# A minibinder against a Sneathia colicin D immunity domain

The target is a Sneathia protein containing a colicin D immunity protein domain, and the sequence here may be only one domain of it. Its site is mostly helical, with acidic side chains, an aromatic patch, several lysines and a loop histidine.

Target sequence: MKFIDYINKIKKHLSNPNKTCDEYFKFYMEIDSNYPSKNLSYDEEYFVDDIREVTEYTEYWNKTKHFKKLDEELKKVLAKYGY

Starting binder, 83 residues: SERERIDLERALWKAQLKRQVLSDFIPSIPGQLKELRERAAQGTAPDPAADAADEAALVRDEPQHKVDLREAIARIEEVKAKL

Predicted complex (target, then binder):
């Protein structure tokens, strides 16, 4: 997956707040498993690592239905790196 | 160094996220167990074997989740001391 496609997928998810729990879970599982890993700058590597730290907890948040809290953490990571 | 400070700040954020996730997840376990047990008693579960596995995992893993929470709290203090 290209780095720009990863960012655009995350932004597209965040732009639509009206998702079912299943749609949230599918997104977070997909991003947790599918991320850019080749030809990244240092900052791009840190960004991907920080996103993956958030998505690592997908199954915990699916059980508590607190996916909106994960969305807030994703927004913070985007803002931290200027995306 | 500036790089060491950045690494410590990222480590702090990771430990705080884990603490927050587990602090929400652990109190949700009694409610999850109640729901699983009620579905089993009513015979309404779409996949009773999957529900039984989920119940067993919640019971089996709760002590480790509590240990992990205590370790995340300790890690927060350890990293703060280095900053």
């Amino acid at each position: 997956m290209k780095f720009i496609d990863y960012i655009n997928k995350i932004k597209k998810h965040l732009s639509n707040p009206n998702k079912t729990c299943d749609e949230y879970f599918k997104f977070y599982m997909e991003i947790d498993s599918n991320y850019p890993s080749k030809n990244l700058s240092y900052d791009e590597e840190y960004f991907v690592d920080d996103i993956r730290e958030v998505t690592e907890y997908t199954e915990y948040w699916n059980k508590t239905k607190h996916f909106k809290k994960l969305d807030e953490e994703l927004k913070k990571v985007l803002a931290k790196y200027g995306y | 160094s500036e790089r060491e400070r950045i690494d410590l700040e990222r480590a702090l954020w990771k430990a705080q996220l884990k603490r927050q996730v587990l602090s929400d997840f652990i109190p949700s376990i009694p409610g999850q167990l109640k729901e699983l047990r009620e579905r089993a008693a009513q015979g309404t579960a779409p996949d009773p074997a999957a529900d039984a596995a989920d119940e067993a995992a919640l019971v089996r893993d709760e002590p480790q989740h509590k240990v992990d929470l205590r370790e995340a709290i300790a890690r927060i203090e350890e990293v703060k001391a280095k900053l």

The binder lays its first helix along the site, from target Tyr46 past Asp50 and Glu53 to the aromatic Tyr57, Tyr60 and Trp61. Its second helix reaches target Tyr60 and Lys63.

Every structure and effect on binding described here comes from computation, not experiment. Each candidate mutates the binder and is compared with the template, the best design so far. Its mutations carry forward only if it becomes the new template.

## Along the first helix

Q: What do valine 21 to phenylalanine and aspartate 24 to methionine do to binding?

A: The prediction is unfavourable: binding suffers. Val21 nestles among target Tyr57, Tyr60 and Trp61, whereas the larger Phe21 loses Tyr60. Met24 still touches target Trp61 but, being uncharged, gives up the salt bridge to Lys69. Either loss could be responsible.

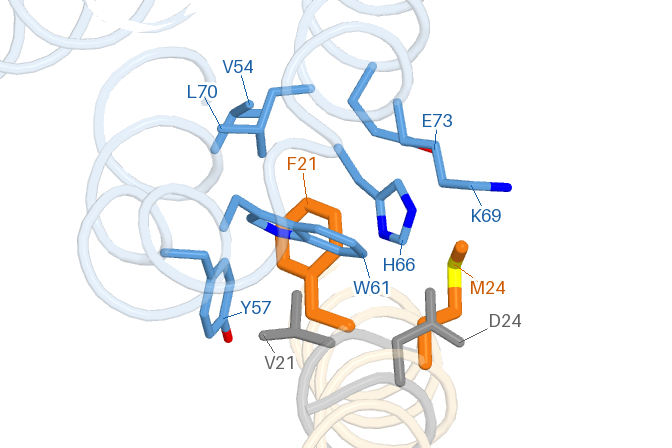
Valine 21 to phenylalanine and aspartate 24 to methionine near target Tyr57, Trp61 and Lys69, with old side chains gray, new ones orange and target residues blue. These views use one predicted model apiece and draw its polar contacts as dashes; the text goes by what most predictions agree on, which may be fewer bonds.

Q: Does binding survive aspartate 24 to serine, phenylalanine 25 to alanine and aspartate 54 to arginine intact?

A: No, it is predicted to weaken greatly, with no reliable placement on the target. The mutations remove the acids paired with target Lys69 and Lys63, along with the ring resting on Tyr60. Arg54 may also repel that Lys63, though the effects cannot be separated.

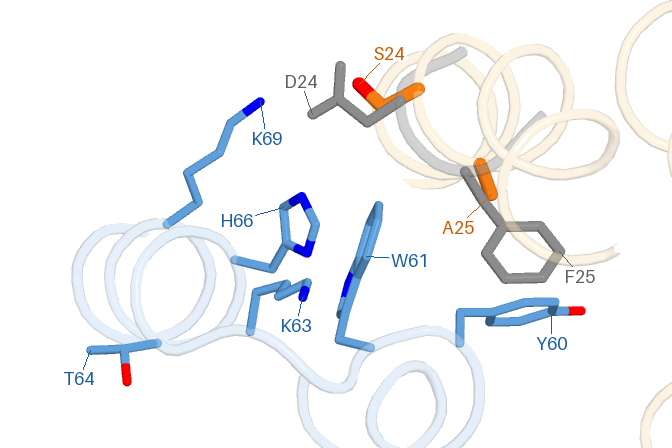
Aspartate 24 to serine and phenylalanine 25 to alanine, with target Tyr60, Trp61, Lys63 and Lys69.

Q: Are leucine 17 to glutamine, aspartate 24 to glutamate and phenylalanine 25 to lysine positive, negative or null for affinity?

A: Strongly negative, by prediction, and the binder finds no convincing fit. Leu17 lies against target Glu53, Val54, Tyr57 and Glu73, and Phe25 against Tyr60 and Lys63. Polar replacements plausibly spoil this packing, while the longer acid at 24 may add to the damage.

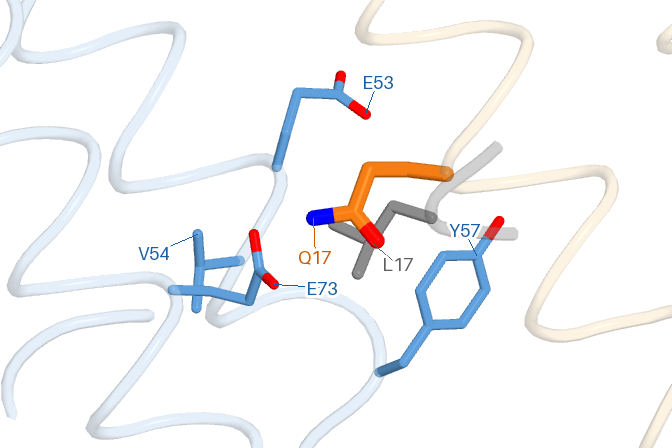
Leucine 17 to glutamine, with target Glu53, Val54, Tyr57 and Glu73.

Q: Do arginine 10 to lysine, lysine 18 to arginine and leucine 22 to valine raise, lower or preserve binding?

A: They sharply lower predicted binding, leaving the docking uncertain. In the template, Arg10 pairs with target Asp50 and leans on Tyr46, Lys18 lies along Tyr57, and Leu22 meets Tyr60. Every charge is conserved, so shape and reach probably matter somewhere among these positions.

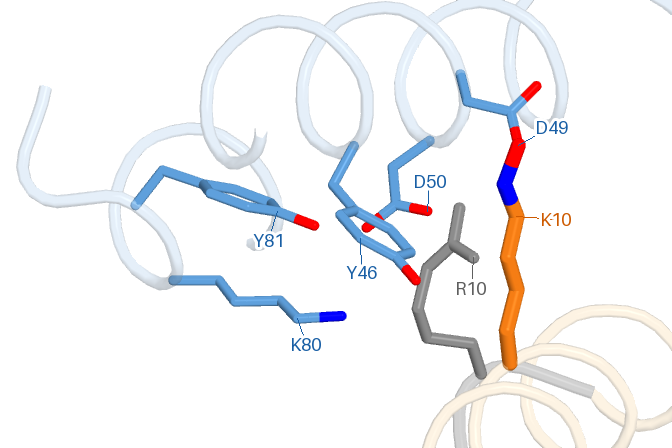
Arginine 10 to lysine, with target Tyr46, Asp49 and Asp50.

## Between the target's acids and Trp61

Q: Would you call tryptophan 13 to methionine with aspartate 68 to glutamate a gain or a loss?

A: A predicted gain, and this becomes the template. Trp13 spans target Asp50, Glu53, Val54 and Val77, while Met13 keeps only Asp50. Binder position 68 makes no lasting contact with either acid. Farther along, Asp24 gains hydrogen bonds to target Thr64 and His66, although Leu17 loses Tyr57. Shedding the bulky ring may let the helix settle differently, but neither mutation is tested alone.

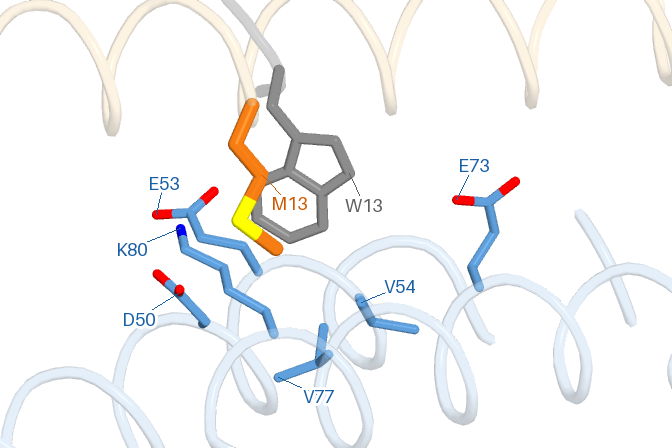
Tryptophan 13 to methionine, with target Asp50, Glu53, Val54 and Val77.

Q: How would you characterise the effect of glutamine 20 to tyrosine?

A: Favourable: modelled binding improves, and Tyr20 joins the template. Gln20 only grazes target Trp61, Glu73 and Lys76, whereas the tyrosine rests against Trp61, Lys69 and Glu73. Binder Leu22 also picks up contact with target Tyr60. The broad ring seems to fill space that glutamine leaves underused.

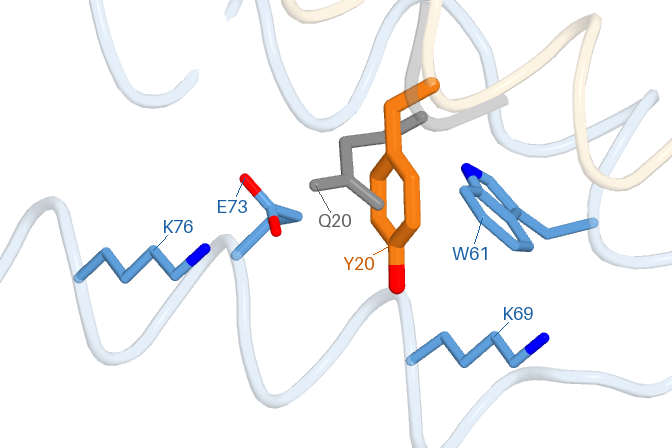
Glutamine 20 to tyrosine, with target Trp61, Lys69, Glu73 and Lys76.

Q: Does binding come through aspartate 24 to glutamate intact?

A: No, computed binding falls steeply, and no dependable complex emerges. Asp24 touches target Trp61, hydrogen-bonds to His66 and forms a salt bridge with Lys69. Glutamate keeps the charge but adds a carbon, which probably puts the carboxylate out of position for this set of partners.

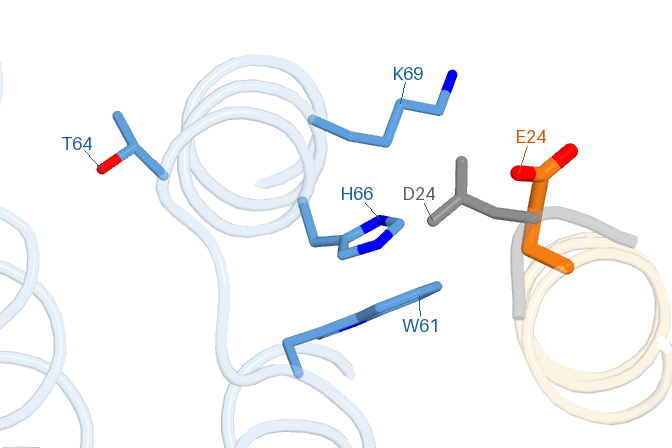
Aspartate 24 to glutamate, with target Trp61, His66 and Lys69.

## The ends and centre of the binding face

Q: How do isoleucine 6 to methionine, arginine 10 to threonine and serine 28 to glutamine rate for affinity?

A: Very negative in the model, and the binder shifts. Ile6 and Arg10 both touch target Tyr46, but Met6 moves to Lys80 and Tyr81. Thr10 offers hydrogen bonds to target Asp50 and Lys80 in place of salt bridges to Asp49 and Asp50. Gln28 loses serine's faint touch on target Thr64, and binder Tyr20 leaves Trp61 and Glu73. The new contacts apparently cannot repay these losses.

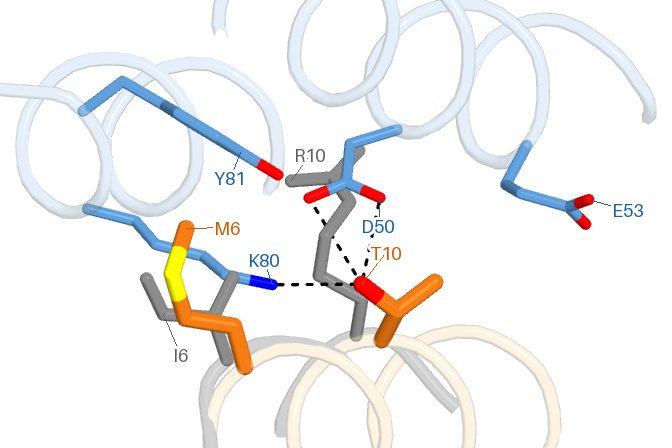
Arginine 10 to threonine and isoleucine 6 to methionine near target Asp50, Lys80 and Tyr81, with the old binder laid onto the new pose.

Q: Is binding raised, lowered or preserved by arginine 10 to asparagine and leucine 17 to threonine?

A: The computation has it lowered drastically, without a trustworthy binding position. Asparagine lacks the charge that pairs with target Asp49 and Asp50, and threonine has less hydrocarbon than leucine to offer Val54 and Tyr57. Either shortfall could explain the result.

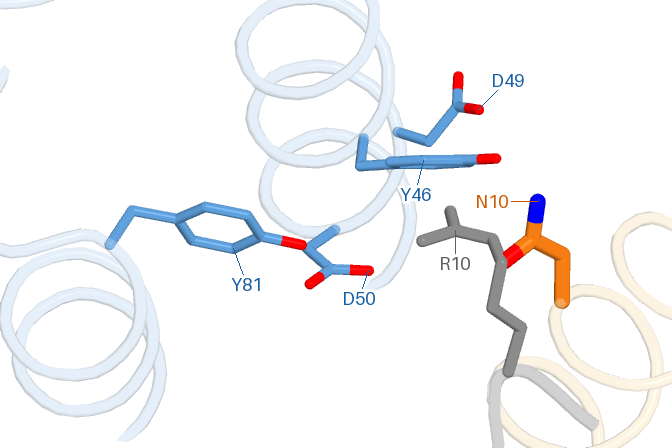
Arginine 10 to asparagine, with target Tyr46, Asp49 and Asp50.

Q: In your view, are valine 21 to isoleucine and aspartate 24 to asparagine a gain or a loss?

A: Seemingly a heavy loss, as the model cannot seat the binder with confidence. Isoleucine adds bulk where Val21 meets target Tyr57, Tyr60 and Trp61. Asparagine resembles aspartate in size but cannot form the salt bridge to target Lys69. Crowding, lost charge or both may be at work.

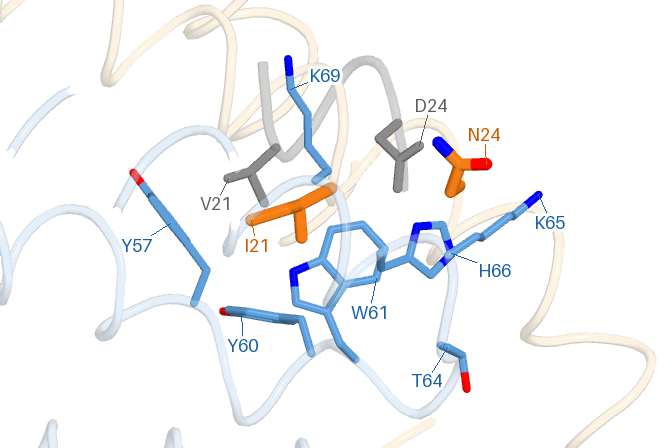
Valine 21 to isoleucine and aspartate 24 to asparagine, with target Tyr57, Tyr60, Trp61 and Lys69.

Q: What effect does aspartate 24 to leucine have on binding?

A: A very unfavourable one is expected, and the bound arrangement is unresolved. Leucine might suit target Trp61, but its side chain can neither hydrogen-bond to His66 nor pair with Lys69. This spot appears to need a polar partner despite its aromatic neighbour.

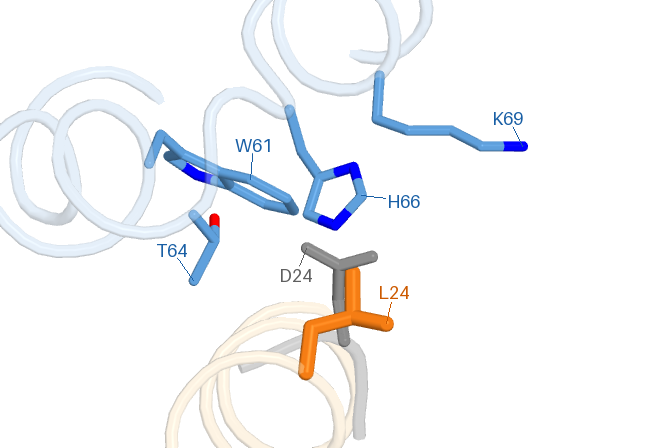
Aspartate 24 to leucine, with target Trp61, His66 and Lys69.

## The charged rim

Q: Does binding survive tyrosine 20 to arginine, glutamine 32 to leucine and aspartate 54 to glutamate?

A: Yes, it is predicted to improve, and all three enter the template. Arg20 trades the ring's contacts with target Trp61 and Lys69 for a salt bridge to Glu73, despite the like charge of nearby Lys76. Glu54 forms a salt bridge with target Lys63, which Asp54 now only brushes. Leu32 remains marginal, while binder Phe25 gains target Thr64. The charge pairs are a plausible cause, though no mutation is isolated.

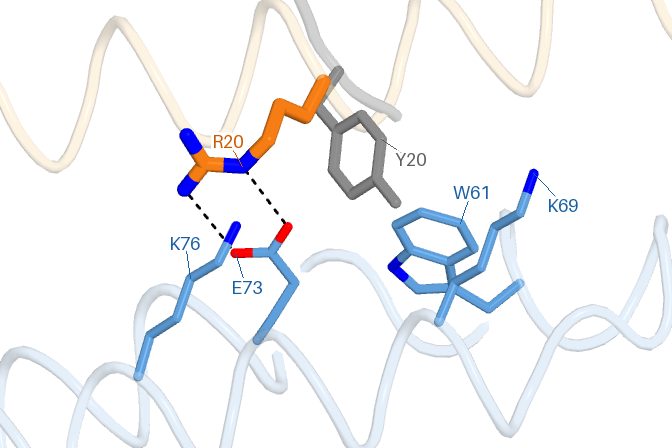
Tyrosine 20 to arginine, with target Trp61, Lys69, Glu73 and Lys76.

Q: Should lysine 18 to glutamate with aspartate 24 to asparagine be rated positive, negative or null?

A: Most likely strongly negative, with no credible complex predicted. Asn24 again removes the charge facing target Lys69, and Glu18 puts a shorter, acidic chain where lysine lies along Tyr57. The recurrence of Asn24 casts suspicion on it without clearing Glu18.

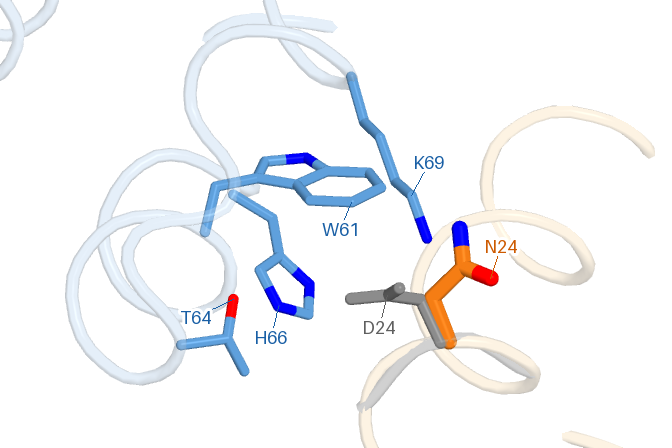
Aspartate 24 to asparagine near target Trp61, His66 and Lys69, with the variant laid onto the earlier design's pose.

Q: Does phenylalanine 25 to isoleucine raise, lower or preserve binding?

A: It lowers modelled binding. Ile25 keeps target Tyr60 and Thr64 but loses Lys63. Nearby, binder Asp24 loses its contact with target Trp61 and its hydrogen bond to His66, and Arg20 sits less snugly against Glu73. The flat ring may therefore help position its neighbours as well as cover the target.

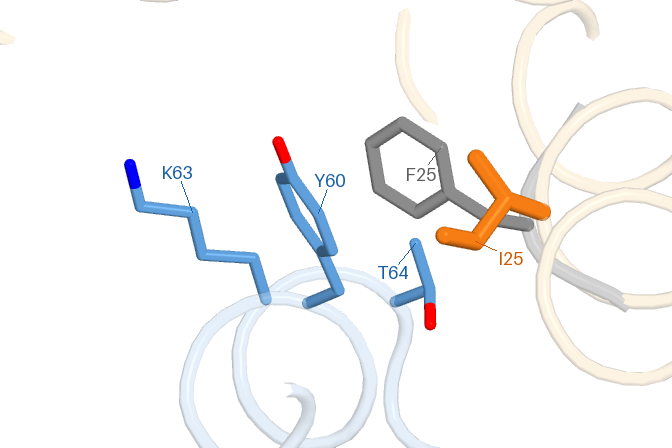
Phenylalanine 25 to isoleucine, with target Tyr60, Lys63 and Thr64.

Q: Would you judge serine 28 to aspartate, leucine 32 to glutamine and glutamate 54 to lysine a gain or a loss?

A: A large predicted loss, with the binder displaced. Ser28 and Leu32 hardly reach the target, whereas Asp28 pairs with target Lys63 and Lys65, and Gln32 hydrogen-bonds to the Tyr60 backbone. Lys54 gives up the bridge to target Lys63 and meets the Glu59 backbone instead. Meanwhile, binder Leu17 loses target Tyr57 and Val21 loses Tyr60. New bonds at the rim seem to come at the expense of central packing.

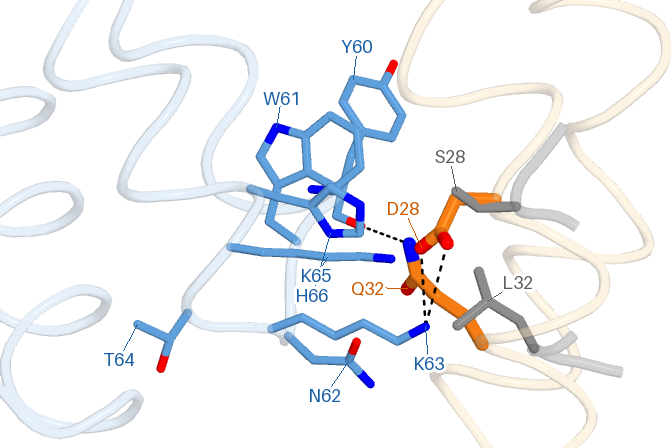
Serine 28 to aspartate and leucine 32 to glutamine, with target Tyr60, Lys63, Lys65 and His66.

## Around the aromatic patch

Q: How does valine 21 to tryptophan affect binding?

A: Very unfavourably in the prediction, which yields no secure fit. Valine already touches target Tyr57, Tyr60 and Trp61, so the much larger indole probably has no room. The candidates carrying phenylalanine or isoleucine here agree with that reading, though both also change position 24.

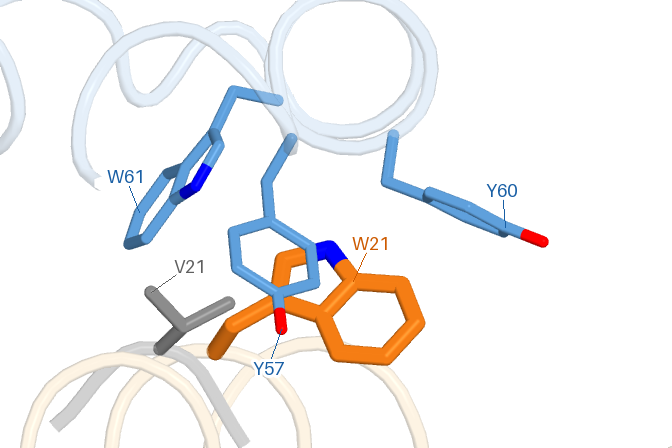
Valine 21 to tryptophan, with target Tyr57, Tyr60 and Trp61.

Q: Is binding intact after lysine 18 to glycine?

A: No, it is expected to weaken. Lysine's long chain lies against target Tyr57, which glycine scarcely reaches. The lost packing is a likely cause, and glycine's flexibility may also loosen the helix.

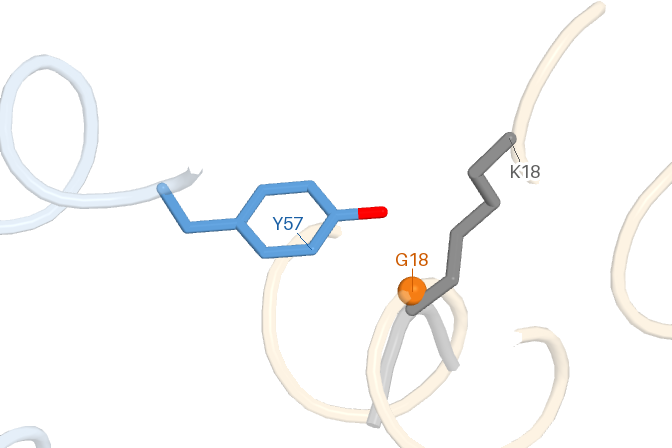
Lysine 18 to glycine, with target Tyr57.

Q: Are leucine 22 to methionine and aspartate 24 to glutamate positive, negative or null for affinity?

A: Negative, according to the model. Met22 firms up leucine's faint contact with target Tyr60, and binder Lys14 gains a bridge to Asp49. Glu24 keeps its bridge to target Lys69 but loses Trp61 and His66, again suggesting that the right charge is not enough. The drop is milder than for Glu24 alone, but the template also differs, so Met22 cannot be credited.

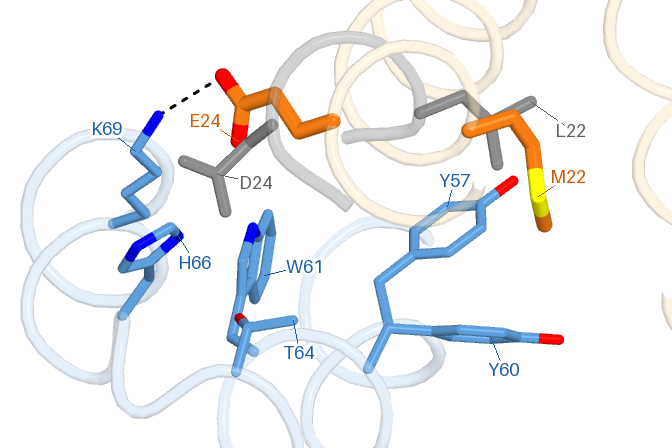
Aspartate 24 to glutamate and leucine 22 to methionine, with target Tyr60, Trp61, His66 and Lys69.

## The whole interface

The best design is the template carrying Met13, Arg20, Leu32, Glu54 and Glu68. It is predicted to bind far better than the starting design, with a confidently modelled interface.

Final sequence: SERERIDLERALMKAQLKRRVLSDFIPSIPGLLKELRERAAQGTAPDPAADAAEEAALVRDEPQHKVELREAIARIEEVKAKL

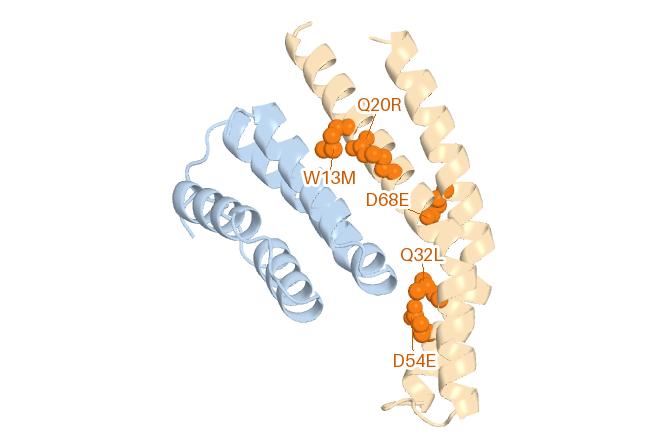
The final complex, with the target pale blue, the binder pale orange and side chains that differ from the start as orange spheres.

The predictions favor a helix with a close-fitting hydrophobic centre: leucine at 17 against target Val54 and Tyr57, a small valine at 21 among the aromatic rings, and phenylalanine at 25 over Tyr60. A long side chain at 18 covers target Tyr57, and the best design has methionine rather than tryptophan at 13.

Around that centre, they favor matched charges, most clearly aspartate at 24 for target His66 and Lys69. Arg10 pairs with target Asp50, Arg20 with Glu73 and Glu54 with Lys63, though the evidence for these comes from combined mutations. Tyrosine also serves better than glutamine at 20.

They argue against bulk at 21, a longer or uncharged residue at 24, replacing the ring at 25, glycine at 18, and rim contacts that draw the helix off the target's aromatic patch.